Client: What is the target, and where does the binder sit on it?

Consultant: It is a DRBM domain-containing protein from the fungus Candolleomyces, possibly just one domain of it. The binder, an antibody Fv, covers parts of two helices, the edge of a sheet and nearby loops. The structures and changes in binding described here all come from computation, not measurement.

Client: These are the sequences, each chain numbered sequentially, with HC for the binder's heavy chain (VH) and LC for its light chain (VL).

Target: MKFNNAAQRIFGSTARPVVIVQETNDREKRWSAEARVLSQSGDDLVGQGSAAKKQKAKDIAAKAGIEWLRSQYPLVNLSGV

Starting design: VH: QVQLVQSGAEVKKPGSSVKVSCKASGGTSIVSYTSWVRQAPGQGLEWMGWIIHRNGTTNYAQKFQGRVIITADESSNTAYMELNSLKSEDTAVYYCAKTFYYLQRGSGISTAKIEEIWGQGTMVTVSS VL: DIVLTQTPLSLPVSLGDQASISCRSSQSLVTSIGVNNLHWYLQKPGQSPKLLIYKASNRASGVPDRFSGSGSGTDFTLKISRVEAEDLGVYFCSQWGQDPTITFGAGTKLELK

Backbone model:
């Protein structure tokens, strides 16, 4: 949710934020998640995370994605996201 | 090749307003901003604010809040800066600059490459 | 607001010299993932400013490799390995903050002796 809002504020309709998740063979990191930005030029990995629980892996990836957005686009005010 | 062409020089009286245009020829990217920066004679650079053309989101330097209005016309690819209640210390060259961010894919986390093009500048003289 | 202090304010050189310009920020400019939002510009006489270096160390398109940027946090340096005539002018550092302020240093004039 917060990652999607932050990305929408930066990219609008020109790119779509997504968090994908996949199960792994690692018991302690059963879930691997990626925050990505999809555009006409392809998709771009902007955050990642893994955890034993699916939602935690997604939250880690999304948080990393938000920090990536703040760092790369400092002129866009992302407070309140 | 992106170029920015600004409107011509203006002479204004104190208390009046000026509106400077900045037309871009070409250039598309996922994310772009138009900033307005001024330079008084013999002085350094002073940022005034920016706008995202596509959705009209703006942000202004605190010094100019309440006096500056930055707008964009997406159909003509033109940004505008209006400065109100002019004073002699507003005498400056006013520049527009367009900053482009490109996502650059690597073997892991992507990065945002920056390119930036400036207009030729618009001299605004405020004198009584 | 973040204050950028450039030194020196004037830098007389001969062509072929190395040149080094410092920019010090009143607050750290490095983000949580190691990005430094400190940029360098050159304004040649009678011209608009031009971006040279973005995010401390990345050369903008078309900028010769004799220009390099370094530093992190509060202390940043622009170096020119061999000054050419087209390098003369005023160099500005600039910071781009999250609560969107942009500020500039006062400038460093690179000029012939």
């Amino acid at each position: 949710m917060k990652f999607n809002n932050a990305a929408q504020r930066i990219f609008g309709s020109t790119a779509r934020p997504v968090v994908i998740v996949q199960e792994t063979n690692d018991r302690e990191k059963r879930w691997s998640a990626e925050a990505r930005v999809l555009s006409q030029s392809g998709d771009d990995l902007v955050g990642q995370g893994s955890a034993a629980k699916k939602q935690k892996a997604k939250d880690i990836a999304a948080k990393a994605g938000i920090e990536w957005l703040r760092s790369q686009y400092p002129l866009v005010n992302l407070s309140g996201v | 090749q992106v170029q920015l062409v600004q409107s011509g020089a203006e002479v204004k009286k104190p208390g009046s307003s000026v509106k400077v245009s900045c037309k871009a020829s070409g250039g598309t990217s996922i994310v772009s901003y138009t900033s307005w920066v001024r330079q008084a004679p013999g002085q350094g650079l002073e940022w005034m604010g920016w706008i995202i053309h596509r959705n009209g989101t703006t942000n202004y330097a605190q010094k100019f809040q309440g006096r500056v209005i930055i707008t964009a016309d997406e159909s003509s690819n033109t940004a505008y800066m209006e400065l109100n209640s002019l004073k002699s210390e507003d005498t400056a060259v006013y520049y527009c600059a367009k900053t482009f961010y490109y996502l650059q894919r690597g073997s892991g986390i992507s990065t945002a490459k920056i390119e930036e093009i400036w207009g030729q500048g618009t001299m605004v003289t405020v004198s009584s | 607001d973040i204050v950028l202090t450039q030194t020196p304010l004037s830098l007389p050189v001969s062509l072929g010299d190395q040149a080094s310009i410092s920019c010090r920020s009143s607050q750290s400019l490095v983000t949580s993932i190691g990005v430094n939002n400190l940029h360098w510009y050159l304004q040649k006489p009678g011209q608009s400013p031009k971006l040279l270096i973005y995010k401390a160390s990345n050369r903008a398109s078309g900028v010769p490799d004799r220009f390099s940027g370094s530093g992190s946090g509060t202390d940043f340096t622009l170096k020119i390995s061999r000054v050419e005539a087209e390098d003369l002018g005023v160099y500005f550092c600039s910071q781009w903050g999250q609560d969107p302020t942009i500020t500039f240093g006062a400038g460093t004039k690179l000029e012939l002796k």

Each step is compared with the reference, the best design so far. What does HC Y33A do?

Consultant: It is predicted to impair binding, so the starting design remains the reference. HC Y33, in CDR-H1, rests against target V76. Alanine probably cannot reach that hydrophobic side chain, though the variant's placement is too uncertain to confirm this.

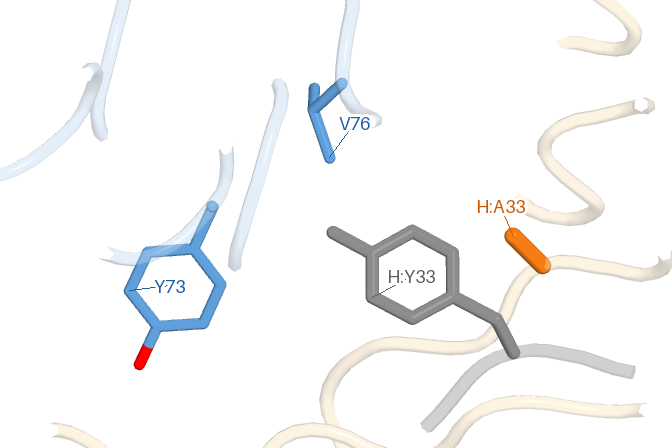
HC Y33A near target Y73 and V76, with the old side chain in gray, the new one in orange and target residues in blue. Throughout, dashed lines are the polar contacts of just the one model drawn; the text goes by what most predictions agree on, which may be fewer bonds.

Client: What about HC R105Y?

Consultant: The modelled interaction gets weaker, and the substitution is dropped. HC R105, in CDR-H3, forms a salt bridge with target D43. Tyrosine has no positive charge to offer that carboxylate, which may explain the loss, but the variant has no reliable pose to inspect.

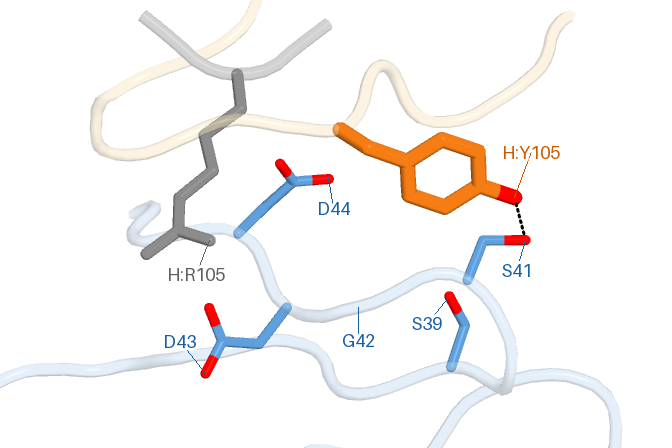
HC R105Y with target S39, S41, G42, D43 and D44.

Client: And HC R105F?

Consultant: This is predicted to be harmful, so arginine stays. Phenylalanine can neither pair with the charge of target D43 nor donate a side-chain hydrogen bond. The pose is again uncertain, but both aromatic results suggest that this acidic spot prefers a flexible, positive partner.

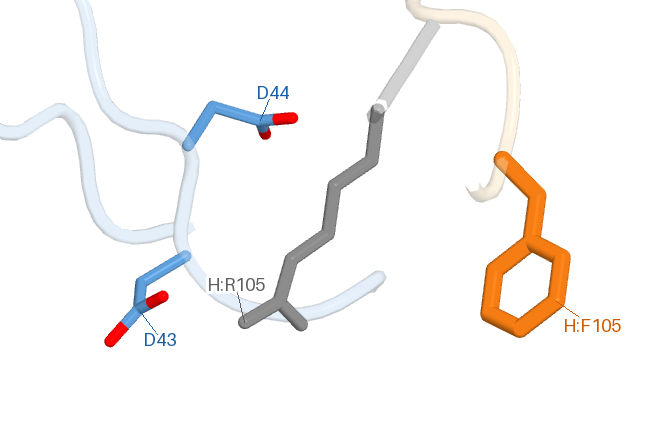
HC R105F, laid onto the earlier design's pose, with target D43 and D44.

Client: How does HC G108F fare?

Consultant: Binding is predicted to be impaired, and the reference is unchanged. HC G108, in CDR-H3, only grazes target L45. A ring might crowd the strand, or the loop might need glycine's backbone freedom. Without a trustworthy pose, I cannot separate these explanations.

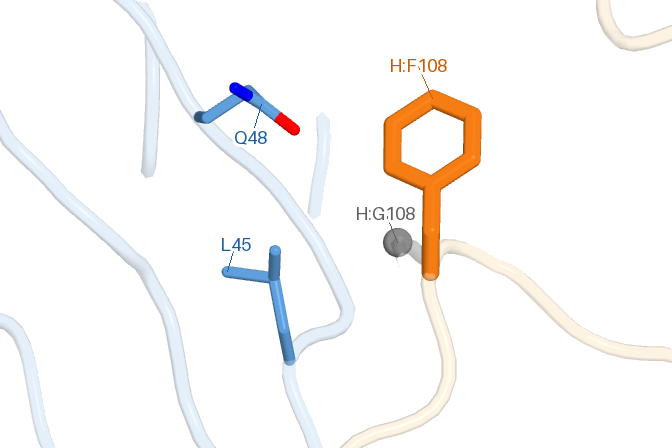
HC G108F, laid onto the earlier design's pose, with target L45 and Q48.

Client: What happens with LC D99S?

Consultant: It is predicted to be helpful, and this design becomes the reference. Neither aspartate nor serine at this CDR-L3 position keeps a steady contact with the target. Elsewhere, HC R105 now lies against target D44. Removing a negative charge could suit a site containing acidic residues, but the contacts do not really explain the gain.

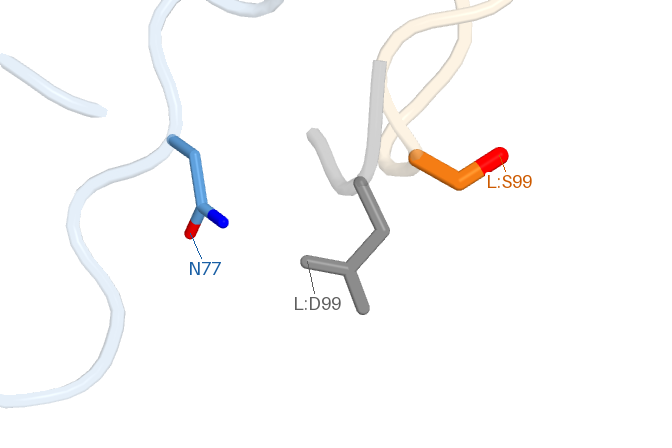
LC D99S with target N77.

Client: What does LC S32Y do?

Consultant: The modelled interaction gets much weaker, so serine is retained. LC S32, in CDR-L1, hydrogen-bonds to target E67 on a helix. Tyrosine also has a hydroxyl, but at the end of a bulky ring that may not fit there. That is an inference, since the variant cannot be placed with confidence.

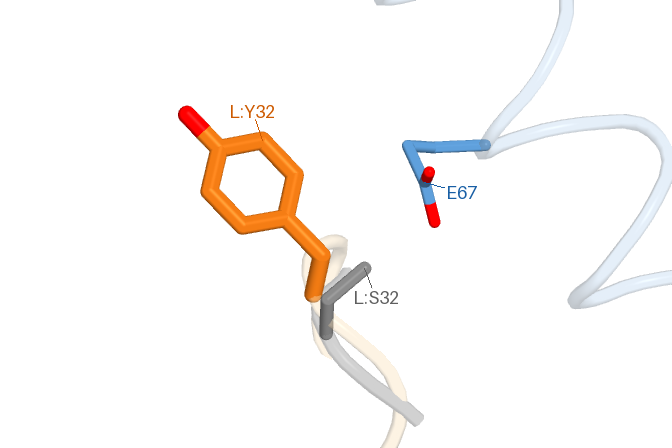
LC S32Y with target E67.

Client: And HC L103P?

Consultant: It is predicted to be very harmful and is set aside. HC L103, in CDR-H3, nestles against target D44 and W68. Proline has less reach, restricts the backbone and lacks an amide hydrogen, so it could spoil both the packing and the loop's shape. No dependable pose shows which matters.

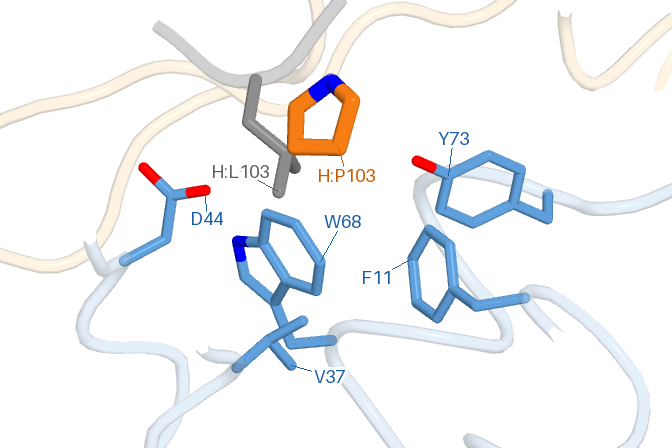
HC L103P with target F11, V37, D44, W68 and Y73.

Client: What about HC I109L?

Consultant: This is predicted to improve binding greatly, and it joins LC D99S in the new reference. In the previous reference, this CDR-H3 isoleucine touches target L45 and V46. Leucine keeps those contacts and also reaches G47 and W68. It is the same size but branches farther from the backbone, which probably lets it settle more snugly against the strand.

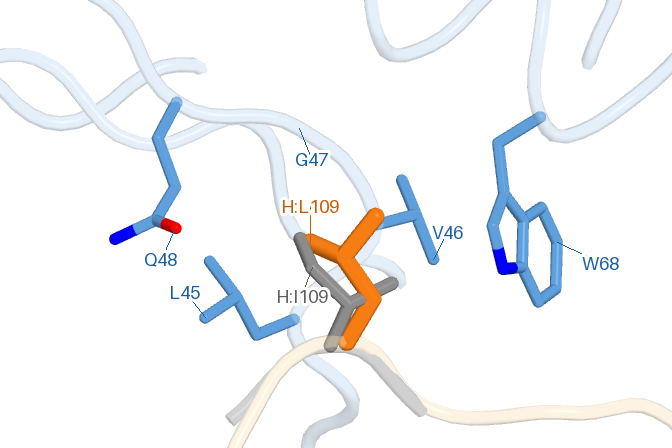
HC I109L with target L45, V46, G47, Q48 and W68.

Client: How does HC L103Y compare?

Consultant: It is predicted to impair binding severely, so leucine stays. Tyrosine keeps the contacts with target D44 and W68, adds F11 and hydrogen-bonds to Y73. HC S110 also gains a hydrogen bond to the target L45 backbone, while HC A112 loses touch with Y73. These changes do not account for so large a loss. The ring may strain a space better suited to an aliphatic side chain, and added contacts need not mean a better fit.

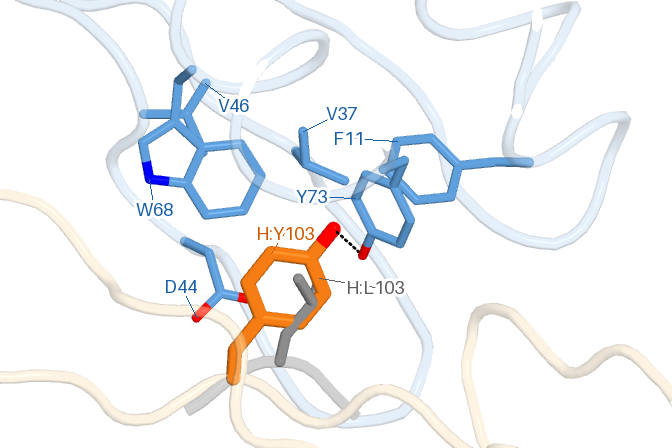
HC L103Y with target F11, V37, D44, V46, W68 and Y73.

Client: What comes of HC A112V?

Consultant: The modelled interaction gets stronger, and the substitution is carried into the reference. HC A112, in CDR-H3, touches target Q72 and Y73, and its backbone hydrogen-bonds to Q72. Valine loses that bond but keeps both packing partners and adds W68, which HC L109 no longer touches. Its extra methyl groups plausibly fill the space beside these aromatic residues well enough to outweigh the losses.

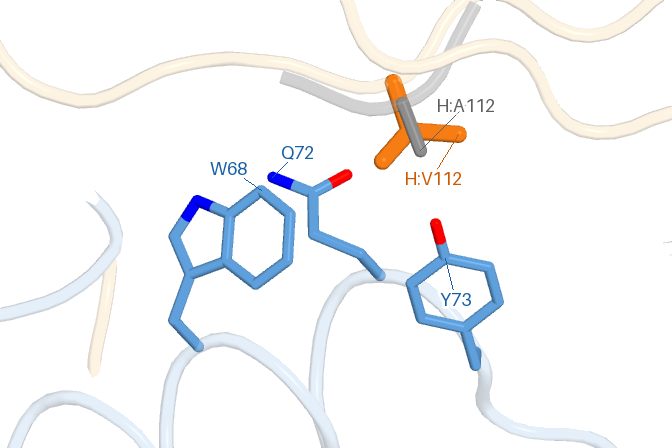
HC A112V with target W68, Q72 and Y73.

Client: And HC R54G?

Consultant: It is predicted to be harmless, with no clear benefit, so the reference stands. HC R54, in CDR-H2, only brushes target F11, and glycine makes no lasting contact. This arginine seems to contribute little at the rim of the site.

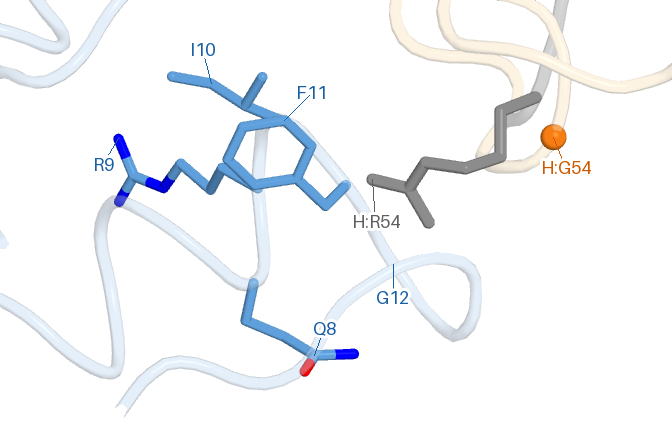
HC R54G with target Q8, R9, I10, F11 and G12.

Client: What does HC S110N do?

Consultant: Binding is predicted to be sharply impaired, and serine is kept. HC S110, in CDR-H3, sits against target D44 and hydrogen-bonds to it, while its backbone bonds to W68 and to the backbone of L45. Asparagine shows the same contacts, so they leave the loss unexplained. Its larger amide may fit this closely bonded spot with poorer geometry.

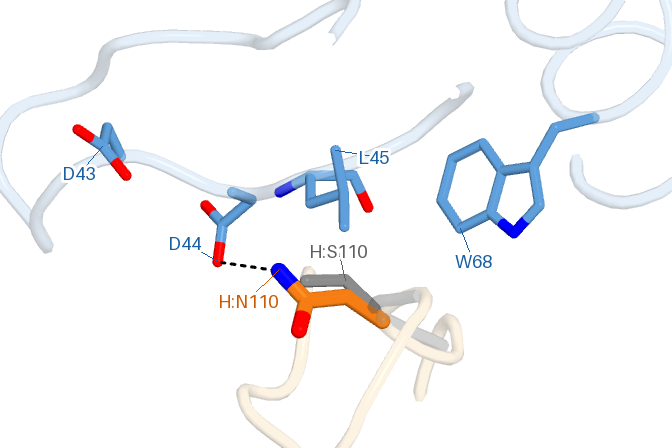
HC S110N with target D43, D44, L45 and W68.

Client: What about HC L103I?

Consultant: The modelled interaction is essentially unchanged, and the reference keeps leucine. Both residues contact target F11, D44 and W68. Elsewhere, HC R54 gains a hydrogen bond to the target I10 backbone, without evident benefit. Taken with proline and tyrosine, this suggests that the position suits a branched aliphatic side chain of about leucine's size.

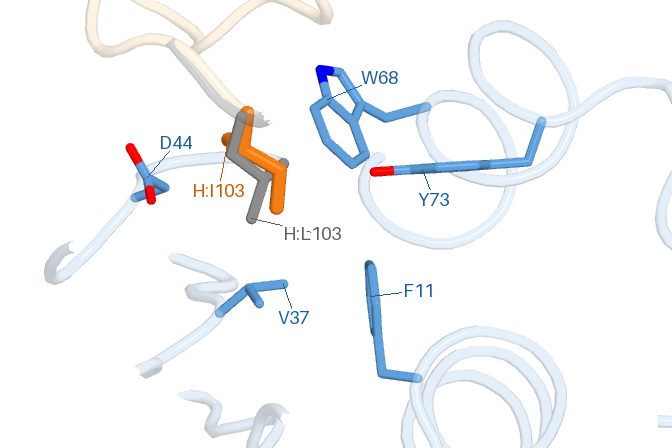
HC L103I with target F11, V37, D44, W68 and Y73.

Client: How does LC G97L fare?

Consultant: It is predicted to be neutral and is not adopted. LC G97, in CDR-L3, skims target P74 and L75, and leucine skims only P74. Meanwhile, HC I30 loses its contact with target F11. The larger side chain appears to be tolerated without finding useful surface to cover.

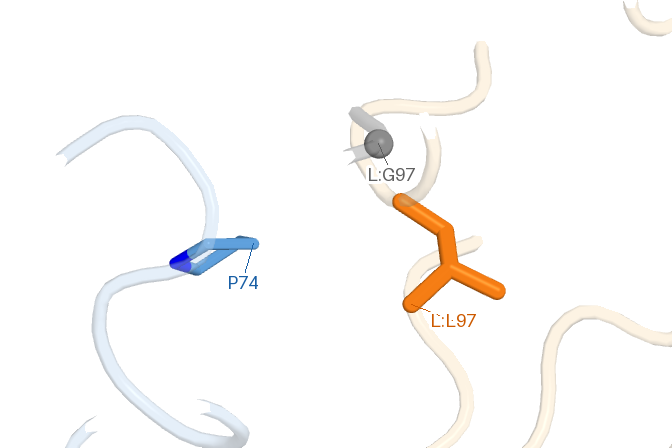
LC G97L with target P74.

Client: And LC V35L?

Consultant: Predicted binding stays about the same, so valine remains. LC V35, in CDR-L1, leans on target S71, and leucine extends to Q72 as well. HC R105 also picks up packing with target D43, and LC I33 with target E67. These partners are polar, which may be why more nonpolar contact with them brings no clear gain.

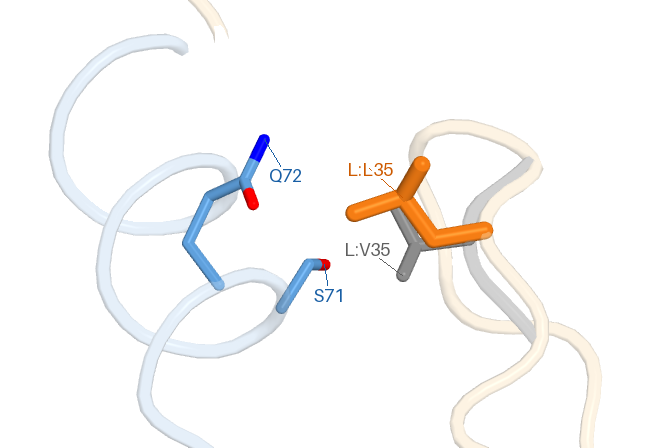
LC V35L with target S71 and Q72.

Client: What happens with LC S32A?

Consultant: It is predicted to be harmless, though no improvement, and the reference holds. Alanine gives up the hydrogen bond to target E67 and only just reaches that residue. Elsewhere, HC R54 bonds to the target I10 backbone and HC R105 lies against target D43. The serine's bond looks dispensable, although those shifts could compensate. Given the tyrosine result, small size seems to matter more here than the hydroxyl.

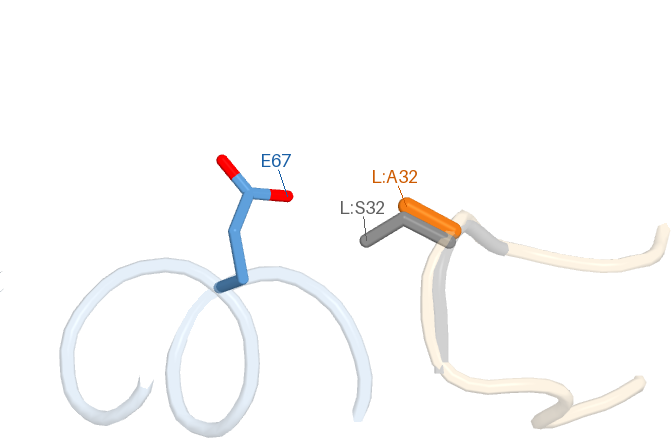
LC S32A with target E67.

Client: Which design is best overall?

Consultant: The one with HC I109L/A112V and LC D99S. It is predicted to bind far more strongly than the starting design, and its interface is modelled with confidence.

Final design: VH: QVQLVQSGAEVKKPGSSVKVSCKASGGTSIVSYTSWVRQAPGQGLEWMGWIIHRNGTTNYAQKFQGRVIITADESSNTAYMELNSLKSEDTAVYYCAKTFYYLQRGSGLSTVKIEEIWGQGTMVTVSS VL: DIVLTQTPLSLPVSLGDQASISCRSSQSLVTSIGVNNLHWYLQKPGQSPKLLIYKASNRASGVPDRFSGSGSGTDFTLKISRVEAEDLGVYFCSQWGQSPTITFGAGTKLELK

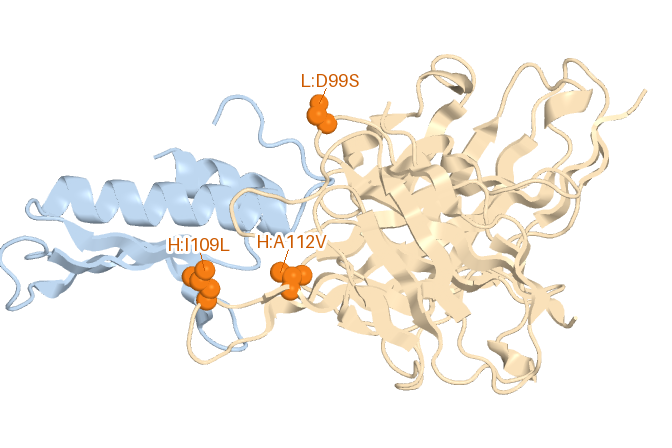
The whole final complex, with the target in pale blue, the binder in pale orange and the side chains that differ from the start as orange spheres.

Client: So what does this target want from a binder?

Consultant: The predictions favor a CDR-H3 that fits closely between the target's D44 to G47 strand and its aromatic F11, W68 and Y73. That means leucine or isoleucine at HC 103, leucine at HC 109 and valine at HC 112. They also favor serine at HC 110, bonded to target D44, and glycine at HC 108. Arginine suits HC 105, although in the final model it hydrogen-bonds to the backbone of target S41 and D43 in place of the initial salt bridge.

Around this core, they favor tyrosine at HC 33 against target V76, a small residue at LC 32 beside target E67, and serine over aspartate at LC 99. HC W50, LC W96 and LC I102 surround target L75, while LC T31, N37 and K55 hydrogen-bond to target S71 or Q72, but no step tests these. HC 54, LC 35 and LC 97 tolerate the substitutions tried.

The predictions argue against the aromatic rings tried at HC 103, 105 and 108 and LC 32, and against proline at HC 103, asparagine at HC 110 and alanine at HC 33. On this surface, they favor a well-fitted side chain over one that merely touches more.